# Nanobody replacements against an archaeal PIN domain-containing protein

The target, a PIN domain-containing protein from Archaea: MSDNIFDSSAIINCIKAGKADKLLGQYTIELTKFEIGNYIWKRRSGLTEEECLKILRSILVLIESMNLLQVNFEEVMMIALKENITFYDASYLQAAIQYKLKLVTDDLKLYGVACKYVKSLRSLNL

The starting nanobody binder, with both chains numbered sequentially: QVQLVESGGGLVQAGDSLRLSCAASGRTSSISAVAWFRQAPGKEREFVAAIRRSDGGTYYADSVRGRFTISKDNAKNTVNLRMNSLKSEDTAIYYCAAMTSREDVGVDLSVLFDYWGQGTQVTVSS

The predicted pose of the binder on its target:
């Protein structure tokens, strides 16, 4: 069994590619819920309220099948400053380091930085 | 277009074993994974276990790892949850849910656990 932490970009792309089953029992952090909510909100043009809620509920059920990890906020900040990445991106990387997990991300900047610290993958390569 | 029926729940003593079954009917070829969730009184629903169709991979919540085993019986088109060493905290309604592939809705995201059973009660008395 592969032990991977996924950021929101990788979760979204796994879903789009019909690979949502790759997420079962894997890892993410609470921030993912907010990022996915915002992703849906940004794309609200052409959707009804009911459609937005249905999509959100479905993805939240999927996240229930995943394991949510805590981050060390001081270590997140140190990574973000050192690598000049957002606090949000650094949160995923800090969790990967702390829990000794591979990071799956489709954010190219995060991918490039994370490879210095942990094994990193793109969702395409799952 | 998929129907799921759980069976095998009941009242048992702590330490006992119990076997739940999830029978799938309808367009079952579209199922990519089957999962068990549970909901205890006054608590949020939680993931229990899942089995992926493509490779038979199994995944478990930490609270049940080592005690519960998920398996499939292709001849009977069922997914089973064998629950050993039951504890009072395992008392819950257990739901079977199926993950299927479908076209994305609006934001290019698919709905993942589309089909749910009615649930079966498991009560573990101490």
């Amino acid at each position: 069994m592969s032990d991977n932490i996924f950021d929101s970009s990788a979760i979204i792309n796994c879903i789009k590619a019909g690979k949502a089953d790759k997420l079962l029992g894997q890892y993410t952090i609470e921030l993912t819920k907010f990022e996915i909510g915002n992703y849906i909100w940004k794309r609200r043009s052409g959707l009804t309220e009911e459609e937005c809620l249905k999509i959100l509920r479905s993805i939240l059920v999927l996240i229930e099948s995943m394991n949510l990890l805590q981050v060390n906020f001081e270590e997140v900040m140190m990574i973000a400053l050192k690598e000049n990445i957002t606090f949000y991106d650094a949160s995923y990387l800090q969790a990967a380091i702390q829990y000794k997990l591979k990071l799956v991300t489709d954010d190219l900047k995060l991918y490039g930085v994370a490879c210095k610290y942990v094994k990193s993958l793109r969702s395409l390569n799952l | 277009q998929v129907q799921l029926v759980e069976s095998g729940g009941g009242l048992v003593q702590a330490g006992d074993s119990l076997r739940l079954s999830c029978a799938a009917s309808g367009r079952t070829s579209s199922i990519s994974a089957v999962a068990w969730f549970r909901q205890a009184p006054g608590k949020e629903r939680e993931f229990v276990a899942a089995i992926r169709r493509s490779d038979g991979g199994t995944y478990y919540a930490d609270s049940v790892r080592g005690r519960f085993t998920i398996s499939k019986d292709n001849a009977k088109n069922t997914v089973n949850l064998r629950m050993n060493s039951l504890k009072s905290e395992d008392t819950a309604i257990y739901y079977c849910a199926a993950m299927t592939s479908r076209e994305d809705v609006g934001v290019d995201l698919s709905v993942l656990f589309d089909y749910w059973g009615q649930g079966t009660q498991v009560t573990v008395s101490s």

Every structure and binding outcome here comes from computation rather than experiment.

## Trial 1

Does p.Met99Phe, in CDR3 of a binder with no reliable placement on the target, leave predicted affinity intact?

No, predicted affinity drops. The pose remains uncertain, so contacts cannot explain why. The starting design stays the parent sequence.

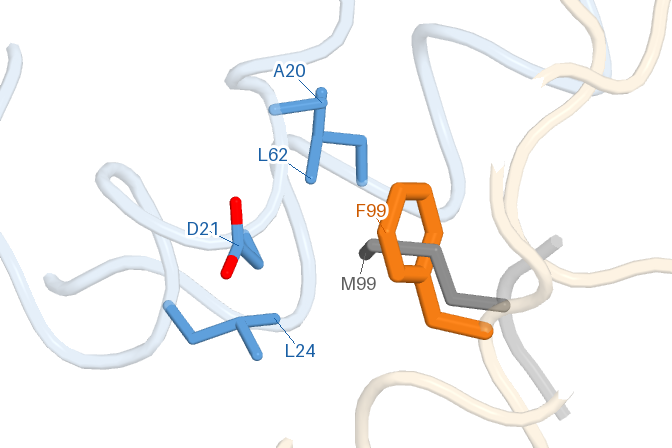
The p.Met99Phe site with target Ala20, Asp21, Leu24 and Leu62, showing the old side chain in gray, the new in orange and target residues in blue. Throughout, dashed lines are the polar contacts of just the one model drawn; some don't hold up in repeat predictions, and the text doesn't count them.

## Trial 2

With p.Met99Leu at that same unplaced position, is modelled binding tightened or loosened?

Greatly tightened, by the look of the prediction. A pose emerges, with Leu99 against target Ala20, Asp21 and Leu24. Compact, branched leucine may fit better than flexible methionine or bulky phenylalanine. This becomes the parent sequence.

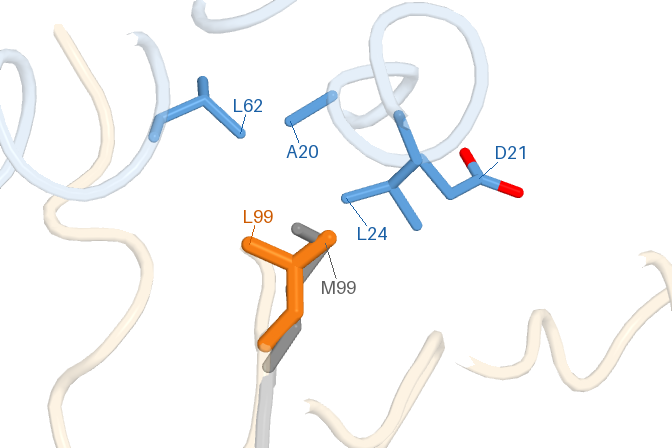
Close-up of p.Met99Leu with target Ala20, Asp21, Leu24 and Leu62.

## Trial 3

What is the expected effect of p.Tyr59Phe, p.Val107Gly and p.Ser110Leu together? In CDR2, Tyr59 rests on target Leu24 and Gly25. In CDR3, Val107 touches target Leu47 and Ile55, and Ser110 hydrogen-bonds to the target's Ile15 backbone.

They are expected to enhance binding, and all are kept. The pose shifts: Phe59 retains its partners, Gly107 has no stable contact, and Leu110 meets target Ile15 and Lys16. Binder Val111 gains a backbone hydrogen bond to Ile15, while Leu99, Leu109 and Leu112 lose some packing. The reseated loop may help, but no single replacement can be credited.

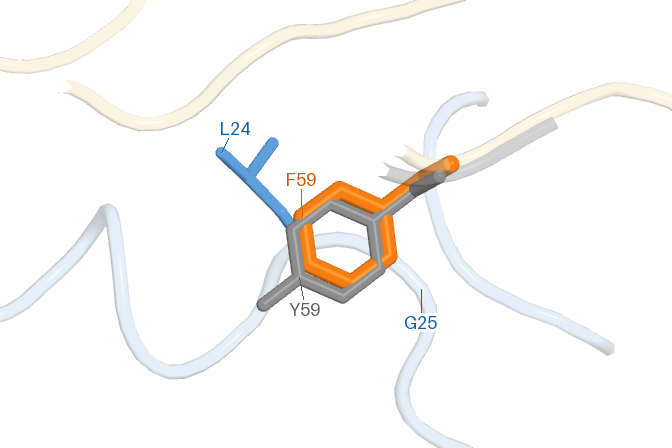
Close-up of p.Tyr59Phe with target Leu24 and Gly25.

## Trial 4

Would ordering p.Gly106Val with p.Leu112Ile give a better predicted binder? Both lie in CDR3, where Gly106 makes no lasting contact and Leu112 touches target Ile15, Ser58 and Ile59.

Yes, a better predicted binder, and the new parent sequence. The pose moves again. Val106 reaches target Glu51 and Ile55, while Ile112 contacts Ile15, Ala20, Ser58 and Leu62 and hydrogen-bonds to Ser58 through its backbone. Binder Asp108 gains a salt bridge to target Arg43, and Leu109 meets Tyr39 and Ile55. These additions plausibly outweigh the contacts Val111 gives up.

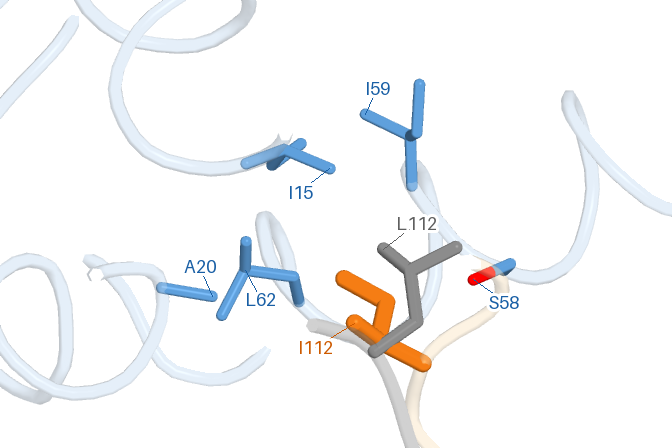
Close-up of p.Leu112Ile with target Ile15, Ala20, Ser58, Ile59 and Leu62.

## Trial 5

Do p.Leu99Tyr and p.Asp108Gln make the modelled binder stick better? In CDR3, Leu99 sits against target Ala20 and Asp21, and Asp108 forms salt bridges with target Lys16 and Arg43.

No, predicted binding is much worse, and neither is kept. The binder can no longer be placed reliably. Tyrosine may be too large, as phenylalanine seemed to be, and neutral glutamine cannot form salt bridges. Either could be responsible.

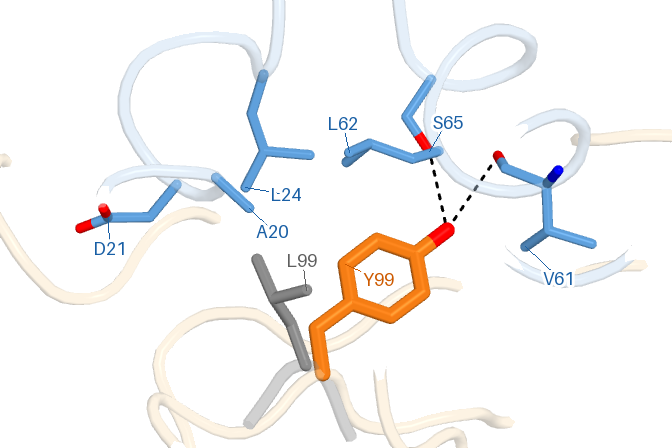
Close-up of p.Leu99Tyr with target Ala20, Asp21, Leu24, Val61, Leu62 and Ser65.

## Trial 6

Do p.Phe59Thr, p.Asp108Ser and p.Leu110Asn compromise predicted binding? Phe59 covers target Leu24 and Gly25, Asp108 pairs with target Lys16 and Arg43, and Leu110 lies on target Ile15 and Lys16.

Yes, they compromise it severely in the model, and are dropped. Thr59 reaches only Gly25, and neither Ser108 nor Asn110 holds a contact. A few contacts appear elsewhere and others vanish. These small polar side chains probably surrender too much nonpolar surface and charge pairing.

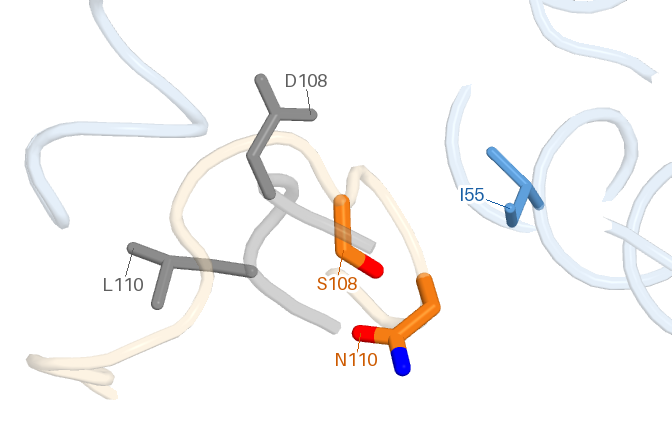
Close-up of p.Leu110Asn and p.Asp108Ser with target Ile55, the old binder overlaid on the new pose.

## Trial 7

Do p.Arg52His and p.Asp108Gln leave predicted affinity intact? Arg52, in CDR2, leans on target Asp21 and hydrogen-bonds to its backbone, while Asp108 bridges target Lys16 and Arg43.

No, predicted affinity falls sharply, so the parent sequence stands. His52 preserves both Asp21 interactions, but Gln108 only grazes Lys16. The lost salt bridges are the visible suspect, though mostly neutral histidine may also suit acidic Asp21 less well.

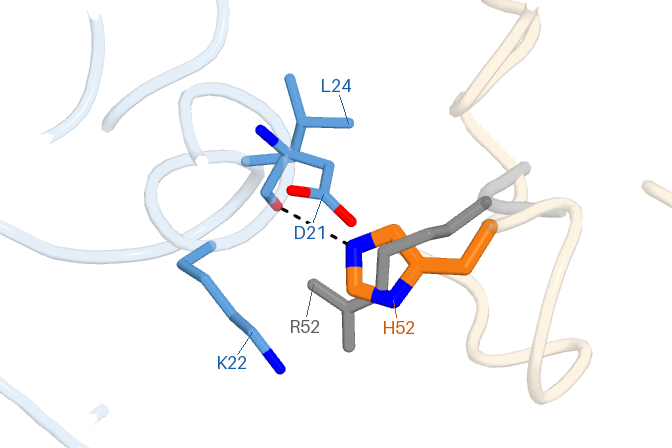
Close-up of p.Arg52His with target Asp21, Lys22 and Leu24.

## Trial 8

With p.Phe113Tyr, at a CDR3 residue nestled against target Val61 and Leu62, is modelled binding tightened or loosened?

Greatly loosened, the prediction suggests, and phenylalanine stays. The binder adopts a different pose in which Tyr113 has no consistent partner. The only added group is a hydroxyl, which is probably costly to bury against this hydrophobic patch.

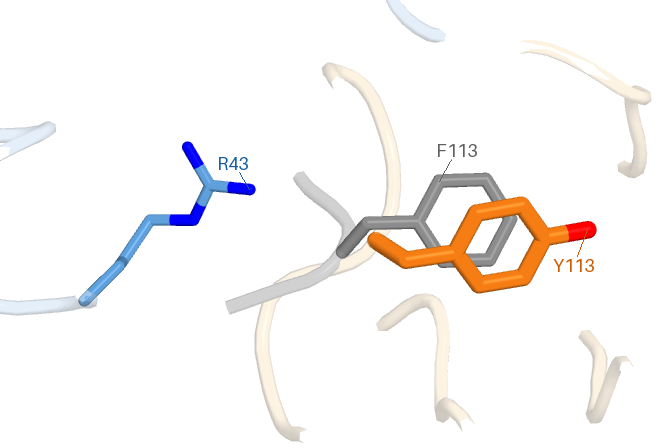
Close-up of p.Phe113Tyr with target Arg43, the old binder overlaid on the new pose.

## Trial 9

What is the expected effect of p.Ala50Gln, at a CDR2 position with no persistent target contact?

It is expected to diminish binding greatly, and is set aside. No dependable pose remains. Glutamine may crowd the interface or the binder's own neighbouring residues, though there are no contacts to confirm this.

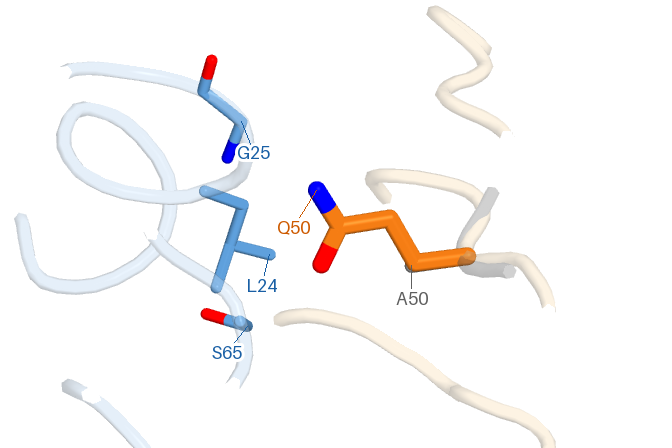
Close-up of p.Ala50Gln with target Leu24, Gly25 and Ser65.

## Trial 10

Would ordering p.Ser32Arg with p.Gly107Ala give a better predicted binder? Ser32, in CDR1, touches target Asp21, and Gly107 just brushes target Leu47.

No, a far worse one by prediction, and both are discarded. Yet Arg32 adds a salt bridge to Asp21 and a hydrogen bond to the target's Gly18 backbone, while Ala107 makes no firm contact. The contacts do not explain the decline. The loop may need glycine's flexibility, or arginine may be costly to accommodate.

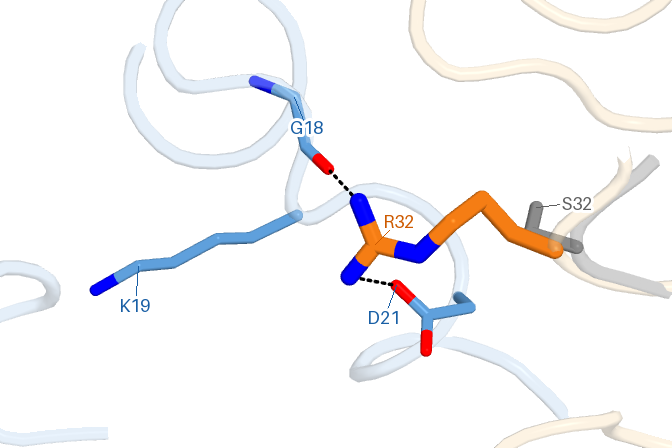
Close-up of p.Ser32Arg with target Gly18, Lys19 and Asp21.

## Trial 11

Does p.Ser54Lys, at a CDR2 residue that scarcely reaches target Asp21, make the modelled binder stick better?

No, it makes predicted binding worse, and serine stays. Lys54 also only skims Asp21, forming no salt bridge. Binder Ala50 gains contact with target Leu24, but Ser32 loses Asp21 and Ile112 loses Ala20, suggesting a disturbed fit.

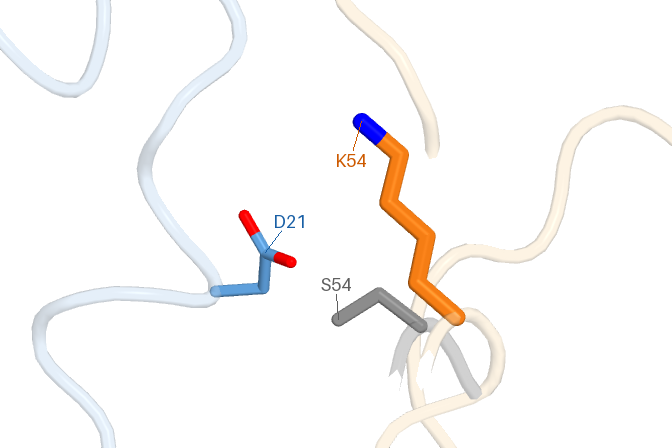
Close-up of p.Ser54Lys with target Asp21.

## Trial 12

Does p.Arg52Glu compromise predicted binding, given that Arg52 contacts target Asp21 and hydrogen-bonds to its backbone?

Yes, heavily in the model, so it is not carried forward. Glu52 loses those interactions and puts a negative charge beside Asp21. Repulsion probably compounds the missing hydrogen bond.

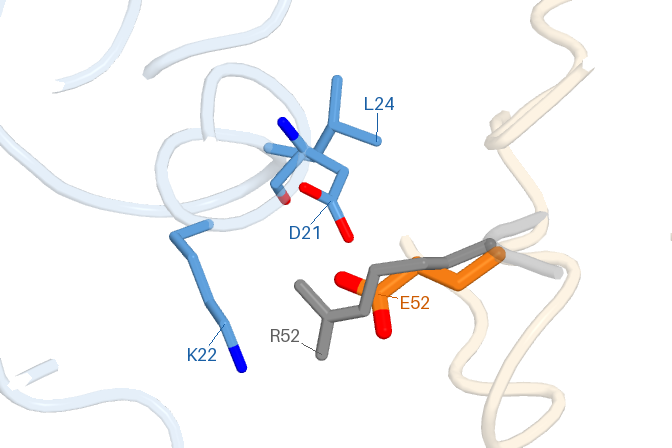
Close-up of p.Arg52Glu with target Asp21, Lys22 and Leu24.

## Trial 13

Do p.Leu110Tyr and p.Ile112Leu leave predicted affinity intact? Leu110 touches target Ile15 and Lys16. Ile112 contacts target Ile15, Ala20, Ser58 and Leu62, with a backbone hydrogen bond to Ser58.

Predicted affinity actually increases, making this the parent sequence. Both positions keep their contacts, with Tyr110 adding target Gly18 and the restored Leu112 adding Ile59. Binder Val106 reaches target Leu47, and Asp108 now lies against Lys16 and hydrogen-bonds to Tyr39. The broad ring and reshaped branch seem to fill the surface better, though their shares cannot be separated.

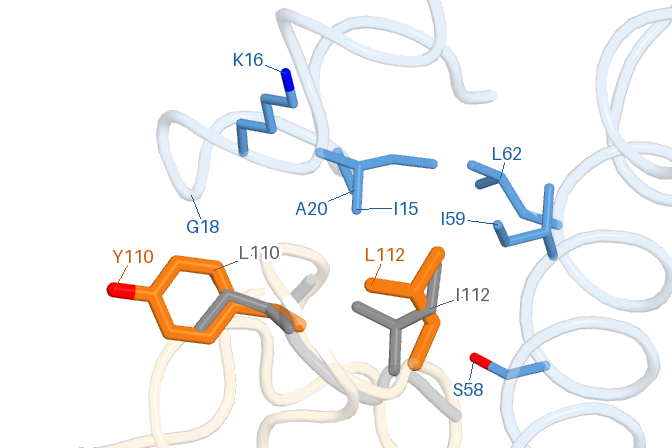
Close-up of p.Ile112Leu and p.Leu110Tyr with target Ile15, Lys16, Gly18, Ala20, Ser58, Ile59 and Leu62.

## Trial 14

With p.Ala33Asn and p.Asp108Glu, is modelled binding tightened or loosened? Ala33, in CDR1, lightly touches target Leu24, and Asp108 engages target Lys16, Arg43 and Tyr39.

Much loosened, going by the prediction, and neither is retained. The pose becomes uncertain. Glutamate keeps the charge but may be too long for this network, or asparagine may fit poorly beside Leu24.

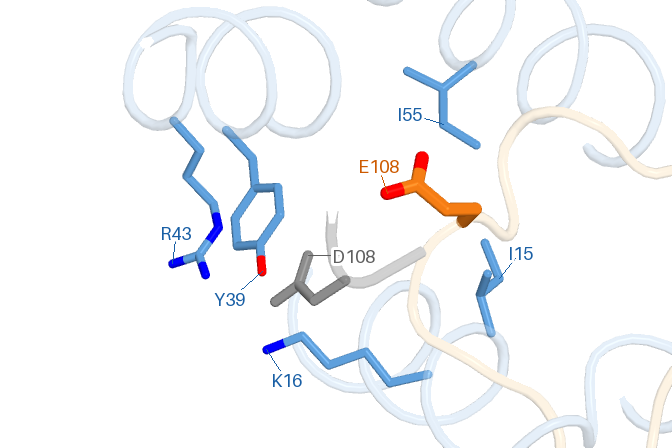
Close-up of p.Asp108Glu with target Ile15, Lys16, Tyr39, Arg43 and Ile55, the variant overlaid on the earlier pose.

## Trial 15

What is the expected effect of p.Ser32Arg with p.Phe59Leu, where Ser32 touches target Asp21 and Phe59 covers target Leu24 and Gly25?

They are expected to diminish binding greatly, and the parent sequence is unchanged. Arg32 again bonds to Asp21 and Gly18, and Leu59 keeps both partners. However, binder Arg52 and Asp108 lose their hydrogen bonds to target Asp21 and Tyr39, and Leu109 leaves Ile15. Arg32 appears in two setbacks and may disturb the fit, but is never tested alone.

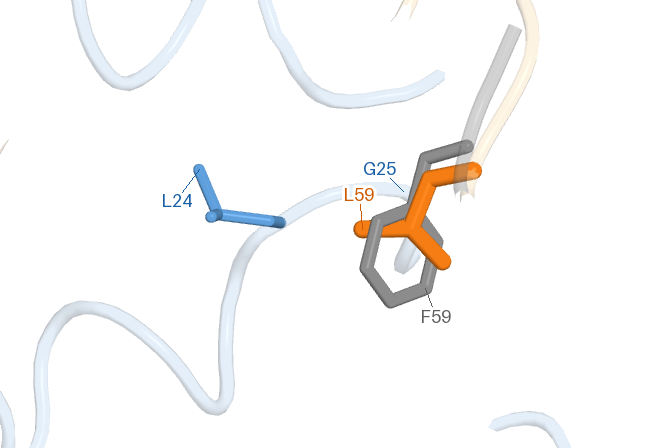
Close-up of p.Phe59Leu with target Leu24 and Gly25.

## What the target wants from a binder

The best design, from trial 13, is predicted to bind far better than the start: QVQLVESGGGLVQAGDSLRLSCAASGRTSSISAVAWFRQAPGKEREFVAAIRRSDGGTFYADSVRGRFTISKDNAKNTVNLRMNSLKSEDTAIYYCAALTSREDVVGDLYVLFDYWGQGTQVTVSS

It carries p.Tyr59Phe, p.Met99Leu, p.Gly106Val, p.Val107Gly and p.Ser110Tyr, and its modelled interface is confident.

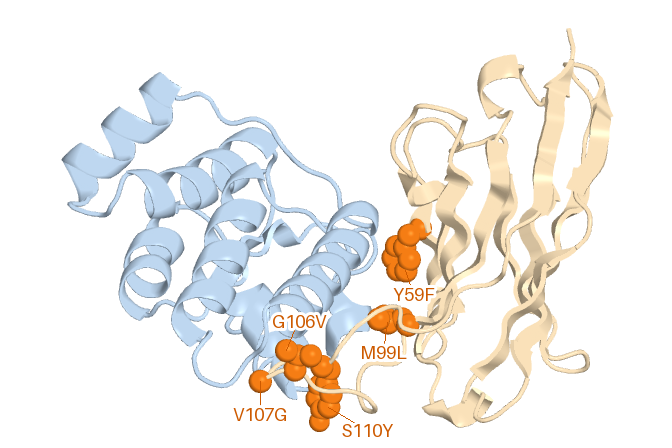
The final complex, with the target pale blue, the binder pale orange and side chains differing from the start as orange spheres.

The predictions favor a largely hydrophobic CDR3 laid across the target's helices. Leu99 suits target Ala20 and Asp21, and Phe113 suits Val61 and Leu62, each supported by single replacements. Val106, Leu109, Tyr110 and Leu112 cover the surface around target Ile15, Ile55 and Ile59, while Phe59 in CDR2 covers Leu24.

They also favor matched charges: binder Asp108 with target Lys16 and Arg43, and Arg52 beside Asp21. Untested positions add modelled support, with binder Asp104 pairing with target Lys54, framework Arg45 with Glu64, and framework Phe37, Phe47 and Trp116 resting along the stretch from Val61 to Ser65.

The predictions argue against aromatics at binder position 99, a hydroxyl at 113, an acid at 52, glutamine at 50 and lysine at 54. Replacing Asp108 or introducing Arg32 also fares badly every time, though always alongside other replacements.